Interviewer: Which surface of the target does the binder cover?

Designer: The target is a bacterial thioredoxin. The binder, a nanobody, covers a patch of loops and adjoining helices that includes a tryptophan, an aspartate and a stretch of exposed backbone. All structures and outcomes here are computed, not measured.

Interviewer: These are the sequences, each numbered straight along its chain.

Target: MGQLTQITDAVFETEISGDTPVLVDFWAEWCGPCRMVAPVLEQIAVEQSGRIRIVKLNVDENQHTPMHFGVTGIPTMILFKDGQMVERIVGFLPKPQLLKRLEPHLPAVEATEAARKTA

Starting binder: QVKLEESGGGLVQAGGSLRLSCAASGRTSSIKAMGWFRQTPGKERELVAAISRISGFTHYADSVKGRFTISRDNAKSTVYLQMNSLKPEDTAVYYCAAMLRGEPWDYWGPGTQVTVSS

Computed backbone of the complex, before any changes:
Amino acid sequence: MGQLTQITDAVFETEISGDTPVLVDFWAEWCGPCRMVAPVLEQIAVEQSGRIRIVKLNVDENQHTPMHFGVTGIPTMILFKDGQMVERIVGFLPKPQLLKRLEPHLPAVEATEAARKTA
Amino acid sequence: QVKLEESGGGLVQAGGSLRLSCAASGRTSSIKAMGWFRQTPGKERELVAAISRISGFTHYADSVKGRFTISRDNAKSTVYLQMNSLKPEDTAVYYCAAMLRGEPWDYWGPGTQVTVSS
């Protein structure tokens, strides 16, 4: 059960406006490597539940958002915090390297531990 | 029905450049993406670069990032692969491919040989 939520241009601003950092994965069907990114993001979403939200946006179906943020190549991931881009990751990264890029922007682990560790 | 024809392959010294072209004909309005794959003997084809005909978004294999550039001319139904700073390990048959409905890639060209000598 590891499918990430897909969002659209229409809901993008609402989706990134919450209190939790949001990682947006820009992808398209023709991008085989984008599909390799998905399992890594699904693992992070489970492991970091409550510290980060992870969503996907298909760039062939939703062109306004990626254009606004200067995304031209995929896979590209952008981390939003407080409505602002705080990280841009272009291309596939292994999970440890991806976490290293994300971790500085996430809320402290002890603040979220009650929500997931005992499940 | 889509037909793909590659051109621009050849022999080049390491450090050199080549530009590949792939012209598509037939029902080209149905193409969602075009790309370049390469294959060396005994290995599977690997994706080198791809570009969306819908959005213009691209993807590059890590081994070619910064050296290769894919581009398109939708009016001519053509994609290009500019290959700079070529290395002997780039030696392969390069195939153009087109995707209409999602994987697998639906149409393939006959391929063009690129040979990079040291």
């Amino acid at each position: 059960m590891g499918q990430l939520t897909q969002i659209t241009d229409a809901v993008f601003e609402t989706e990134i406006s919450g209190d939790t950092p949001v990682l947006v994965d820009f992808w398209a069907e023709w991008c085989g490597p984008c599909r390799m990114v998905a399992p890594v993001l699904e693992q992070i979403a489970v492991e970091q539940s409550g510290r980060i939200r992870i969503v996907k946006l298909n760039v062939d179906e939703n062109q306004h958002t990626p254009m606004h943020f200067g995304v031209t190549g995929i896979p590209t991931m952008i981390l939003f915090k407080d409505g602002q881009m705080v990280e841009r990751i272009v291309g596939f990264l292994p999970k440890p390297q991806l976490l290293k890029r994300l971790e500085p922007h996430l809320p402290a682990v002890e603040a979220t531990e009650a929500a997931r560790k005992t499940a | 029905q889509v037909k793909l024809e590659e051109s621009g392959g050849g022999l080049v010294q390491a450090g050199g450049s080549l530009r590949l072209s792939c012209a598509a004909s037939g029902r080209t309005s149905s193409i969602k993406a075009m790309g370049w794959f390469r294959q060396t003997p005994g290995k599977e084809r690997e994706l080198v670069a791809a570009i969306s005909r819908i959005s213009g978004f691209t993807h590059y294999a890590d081994s070619v990032k910064g050296r290769f550039t894919i581009s398109r001319d939708n009016a001519k139904s053509t994609v290009y692969l500019q290959m700079n700073s070529l290395k002997p390990e780039d030696t392969a048959v390069y195939y153009c491919a087109a995707m209409l409905r999602g994987e697998p890639w639906d149409y393939w060209g006959p391929g063009t040989q690129v040979t990079v000598s040291s």

The first design changes the binder's I to Y at position 54, in CDR2. How does it fare?

Designer: It gives a large predicted loss. I54 rests against the target's D60, whereas the tyrosine version has no reliable pose. The ring may be too bulky there.

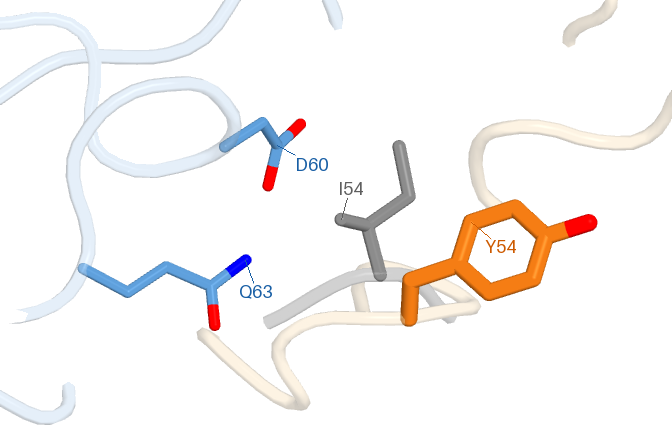
I to Y at position 54 near the target's D60 and Q63, with the old side chain gray, the new one orange and target residues blue. Throughout, dashed lines are the polar contacts of just the one model drawn; the text counts only contacts that most of the models share.

Interviewer: What about A to P at position 50 with S to L at position 55?

Designer: Another large predicted loss, with no dependable placement. A50 touches the target's W30, while S55 hydrogen bonds to its D60. Leucine cannot make that bond and proline may distort the backbone, so either could be responsible.

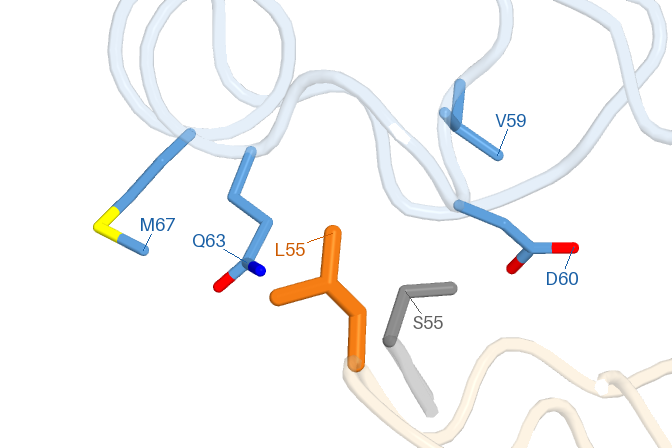
S to L at position 55, with the target's V59, D60, Q63 and M67.

Interviewer: And S to Y at position 55 with T to M at position 58?

Designer: The pair brings a predicted loss. M58 keeps the backbone-to-backbone bonds to the target's T72 and I74. Y55 reaches the target's Q63 and M67, but binder positions 52, 54 and 55 all let go of D60, which probably outweighs the new packing.

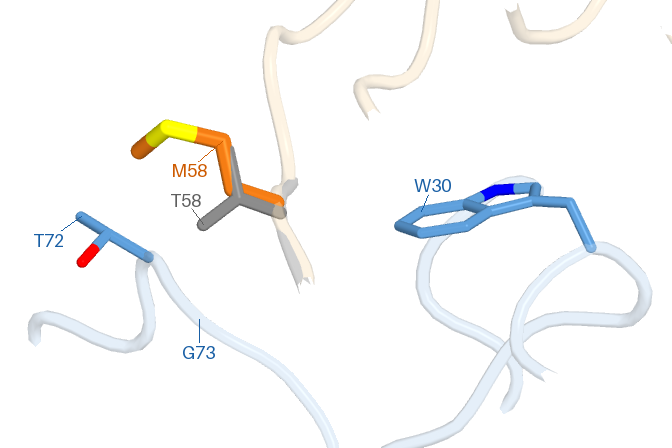
T to M at position 58, with the target's W30, T72 and G73.

Interviewer: Next is G to D at position 56 with F to Y at position 57.

Designer: The predicted loss is large, and the pose uncertain. G56 only grazes the target's T72, but F57 nestles among its W30, V59, P66, V71 and T72. A hydroxyl may suit that mostly nonpolar site poorly, or the loop may need glycine's flexibility.

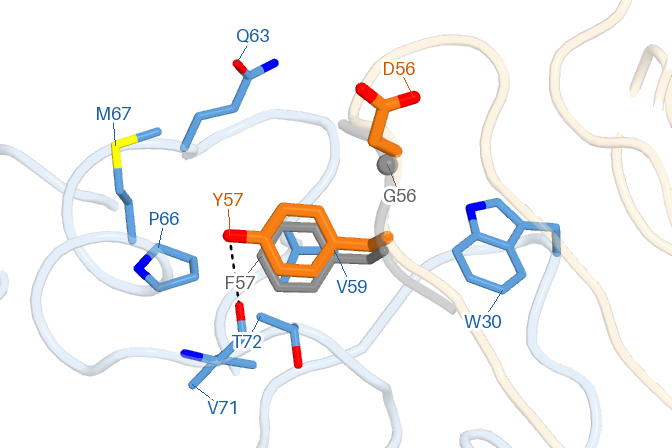
G to D at position 56 and F to Y at position 57, near the target's W30, V59 and T72.

Interviewer: What does F to W at position 57 do alone?

Designer: It causes a large predicted loss. No trustworthy pose emerges, suggesting that the hollow holding phenylalanine cannot take a larger ring.

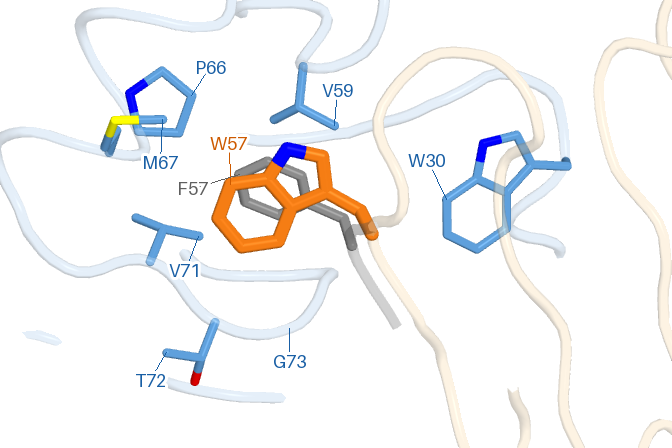
F to W at position 57, among the target's W30, V59, P66 and V71.

Interviewer: And A to W at position 33, in CDR1, with F to Y at position 57?

Designer: Again a large predicted loss, without a settled pose. Both original side chains touch the target's W30, so enlarging them may crowd it.

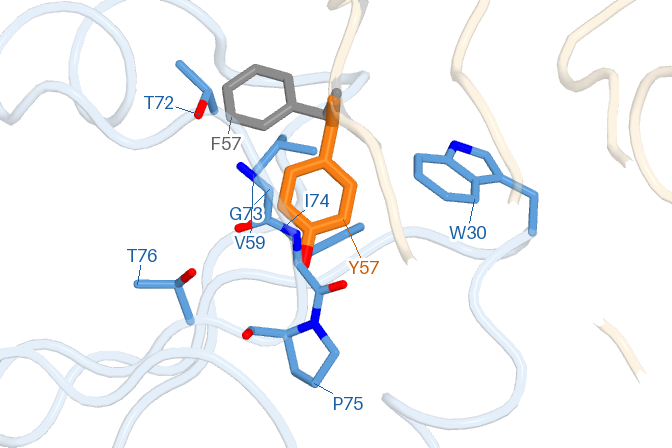
F to Y at position 57, overlaid on the earlier pose near the target's W30, V59 and T72.

Interviewer: How about A to N at position 33 with A to V at position 50?

Designer: That is a predicted loss. Both still touch the target's W30, and N33 adds a hydrogen bond to its D60. However, the binder's S52 leaves W30, I54 leaves D60, and S55 trades its D60 bond for one to the backbone of the target's V59. The rearrangement seems to cost more than it adds.

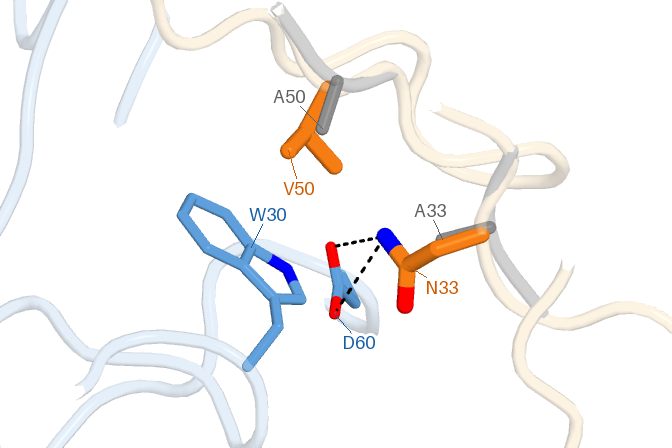
A to N at position 33 and A to V at position 50, with the old binder overlaid on the new pose near the target's W30 and D60.

Interviewer: What happens with S to A at position 52?

Designer: A large predicted loss follows, and the binder cannot be placed reliably. S52 lies against the target's W30 and hydrogen bonds to its D60. Alanine lacks only the hydroxyl, so that bond probably matters greatly.

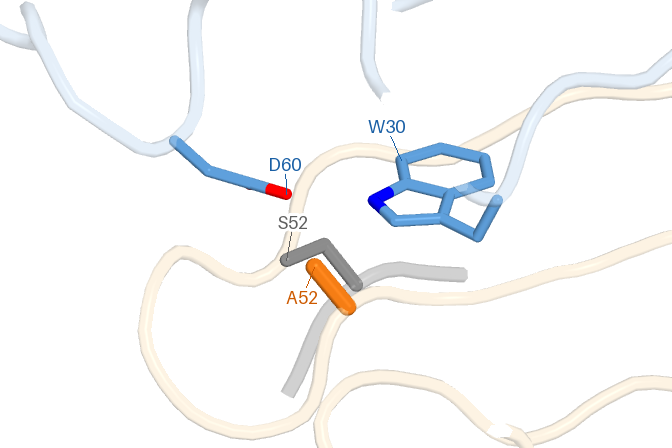
S to A at position 52, with the target's W30 and D60.

Interviewer: And S to N at position 52?

Designer: This too is a large predicted loss with no clear pose. Asparagine can donate hydrogen bonds, so the site apparently needs serine's short reach as well as its polarity.

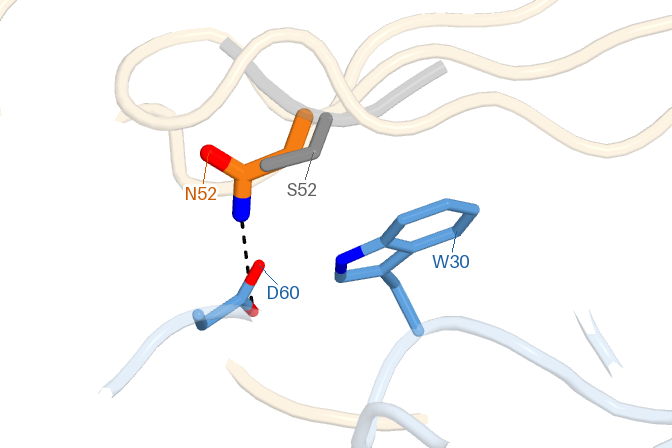
S to N at position 52, with the target's W30 and D60.

Interviewer: Now S to R at position 55 with F to L at position 57.

Designer: Together they produce a large predicted loss and an unresolved pose. Arginine could in principle pair with the target's D60, but may be too long to replace serine. Leucine also reshapes the packing against the target's W30, and the effects cannot be separated.

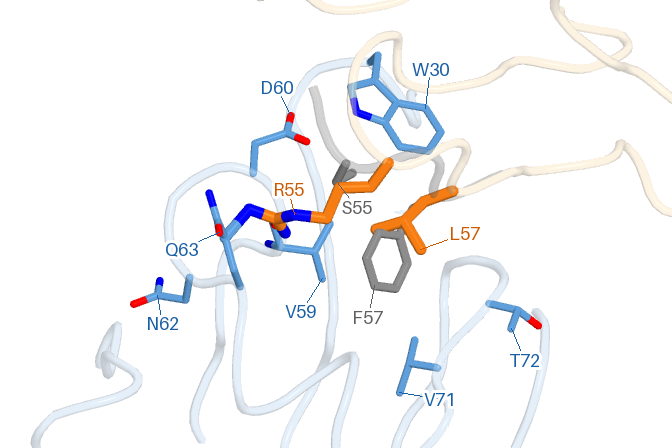
S to R at position 55 and F to L at position 57, near the target's W30, V59 and D60.

Interviewer: In CDR3, what about W to F at position 105?

Designer: The prediction is essentially unchanged, so the starting binder remains the best design so far. W105 presses on the target's W30, while phenylalanine only brushes it, and the binder's M99 picks up the target's E29. The larger ring seems dispensable.

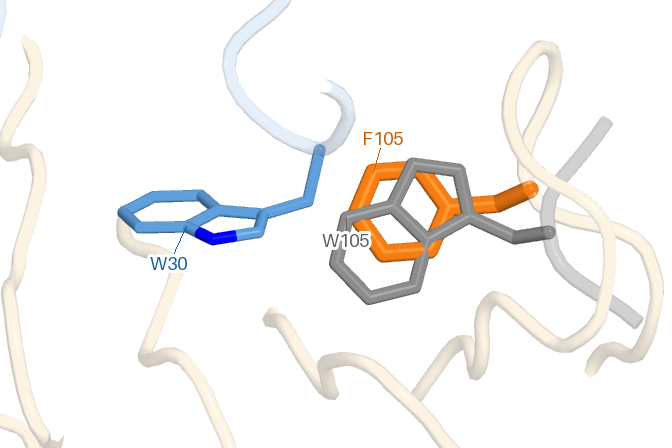
W to F at position 105, beside the target's W30.

Interviewer: And W to Y at position 105?

Designer: That earns a predicted gain and becomes the best design so far. Tyrosine replaces ring packing with a hydrogen bond to the backbone of the target's W30. The binder's M99 again reaches the target's E29, as it does with phenylalanine, so the hydroxyl is the likelier cause.

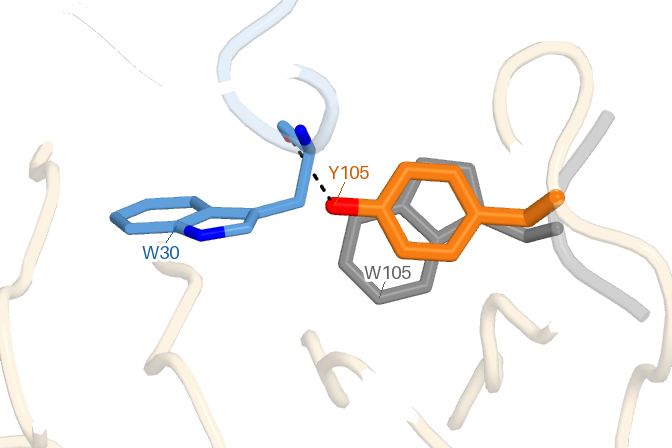
W to Y at position 105, beside the target's W30.

Interviewer: Keeping Y105, what about K to Y at position 32 with S to R at position 52?

Designer: The result is a large predicted loss, with no credible pose. K32 hardly meets the target's E29. Given the other substitutions at 52, I suspect the missing serine, though tyrosine may contribute.

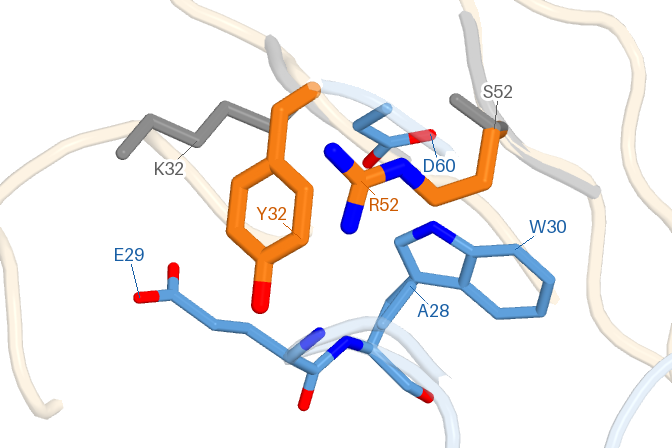
K to Y at position 32 and S to R at position 52, overlaid on the earlier pose near the target's E29, W30 and D60.

Interviewer: And S to G at position 52 with T to V at position 58?

Designer: They also give a large predicted loss and leave the placement in doubt. T58 binds the target through its backbone, which valine could preserve, but glycine removes the hydroxyl serving the target's D60. That is the more plausible cause.

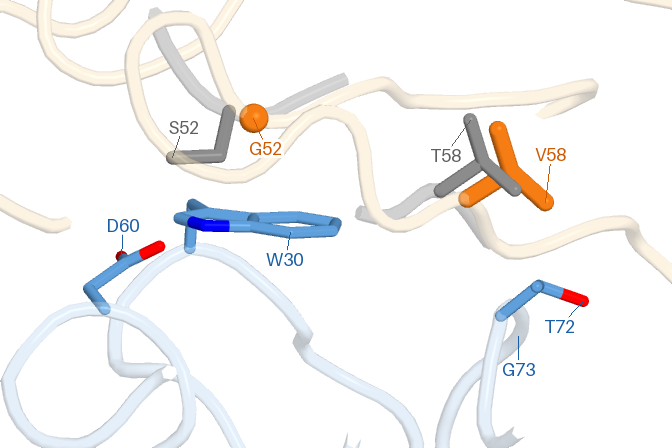
S to G at position 52 and T to V at position 58, with the target's W30, D60, T72 and G73.

Interviewer: What does A to I at position 50 do?

Designer: It yields a predicted loss. Isoleucine touches the target's W30 just as alanine does, so the contacts don't explain it.

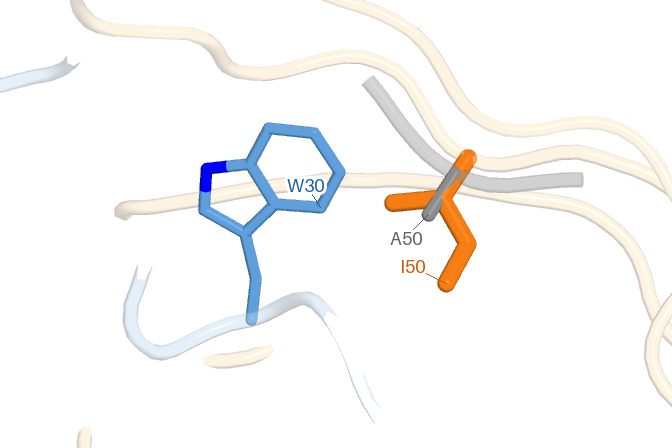
A to I at position 50, beside the target's W30.

Interviewer: And A to I at position 50 together with F to V at position 57?

Designer: A predicted gain, and both carry forward. I50 still meets the target's W30. V57 keeps the target's W30, V59 and T72, but exchanges P66 and V71 for G73 and I74. The binder's T58 adds a hydrogen bond to the backbone of T72. Valine turns isoleucine's loss into a gain, perhaps by making room for it, although valine alone is untested.

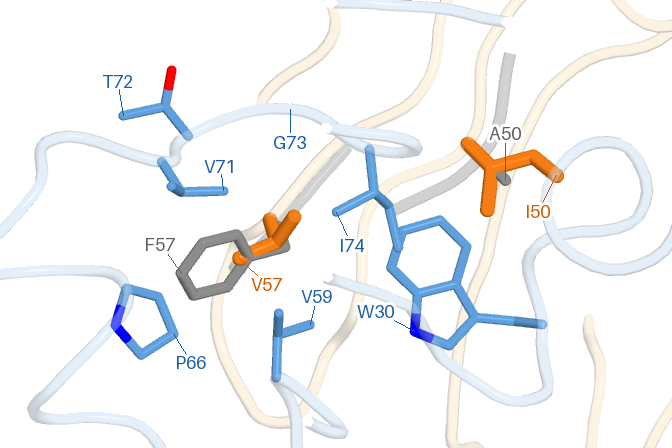
A to I at position 50 and F to V at position 57, near the target's W30, V59, G73 and I74.

Interviewer: From there, H to F at position 59 with M to T at position 99?

Designer: This brings a predicted gain, and both substitutions stay. H59 touches the target's P33 and bonds to its I74 backbone. Phenylalanine gives up that bond but packs against both P33 and P75, whose nonpolar rings suit an aromatic face. T99 leaves the target's E29 and scarcely reaches W30, while the binder's E103 gains contact with the target's G32. Neither substitution can be credited alone.

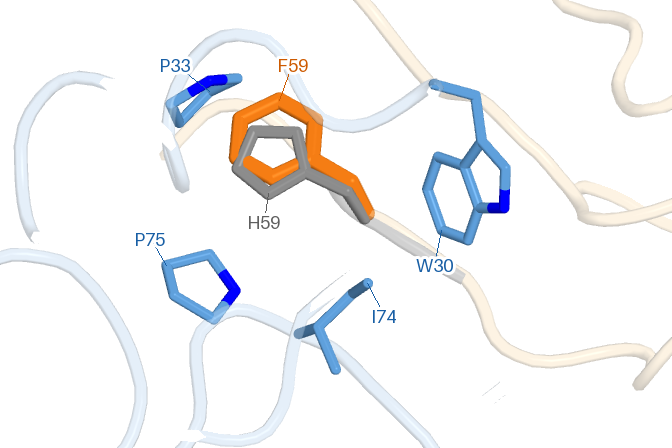
H to F at position 59, with the target's W30, P33, I74 and P75.

Interviewer: What about S to V at position 55 with Y to R at position 105?

Designer: That means a large predicted loss and no convincing pose. It removes two hydroxyls, one bonded to the target's D60 and the other to its W30 backbone. Either could matter.

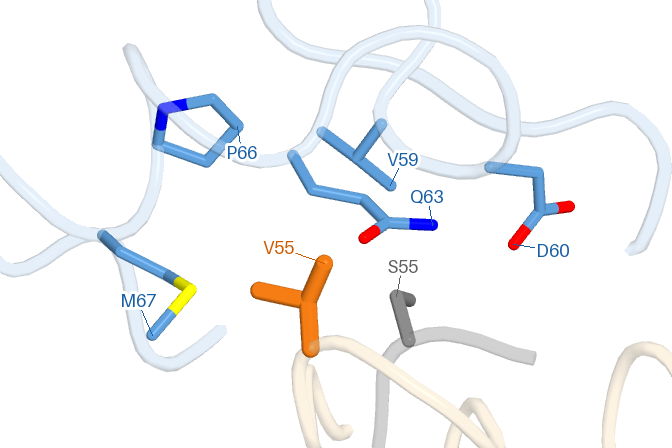
S to V at position 55, near the target's V59, D60 and Q63.

Interviewer: Which design is best overall?

Designer: The one carrying I50, V57, F59, T99 and Y105. It shows a large predicted gain over the start, with a confidently modelled interface.

Final binder: QVKLEESGGGLVQAGGSLRLSCAASGRTSSIKAMGWFRQTPGKERELVAIISRISGVTFYADSVKGRFTISRDNAKSTVYLQMNSLKPEDTAVYYCAATLRGEPYDYWGPGTQVTVSS

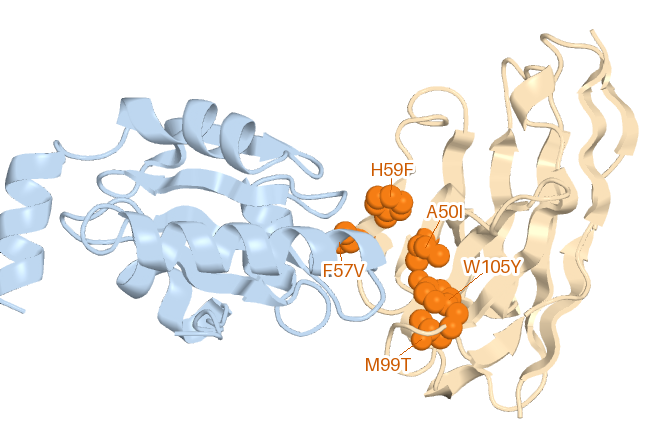
The whole final complex, target pale blue and binder pale orange, with side chains that differ from the start as orange spheres.

Interviewer: What does this target want from a binder?

Designer: The predictions favor enclosing the target's W30 with the binder's small A33 and the aliphatic pair I50 and V57, while Y105 bonds to that tryptophan's backbone. The target's D60 favors short hydroxyl donors at binder positions 52 and 55, with I54 alongside. The evidence is firmest for S52, since S55 only changes in pairs.

The binder's T58 pairs with the backbone of the target's T72 and I74, and F59 covers the target's P33 and P75. The binder's E103 keeps a salt bridge to the target's R35, though no design tests it.

The predictions argue against replacing either serine, putting tyrosine at 54 or a larger ring at 57, and enlarging position 50 while 57 remains phenylalanine.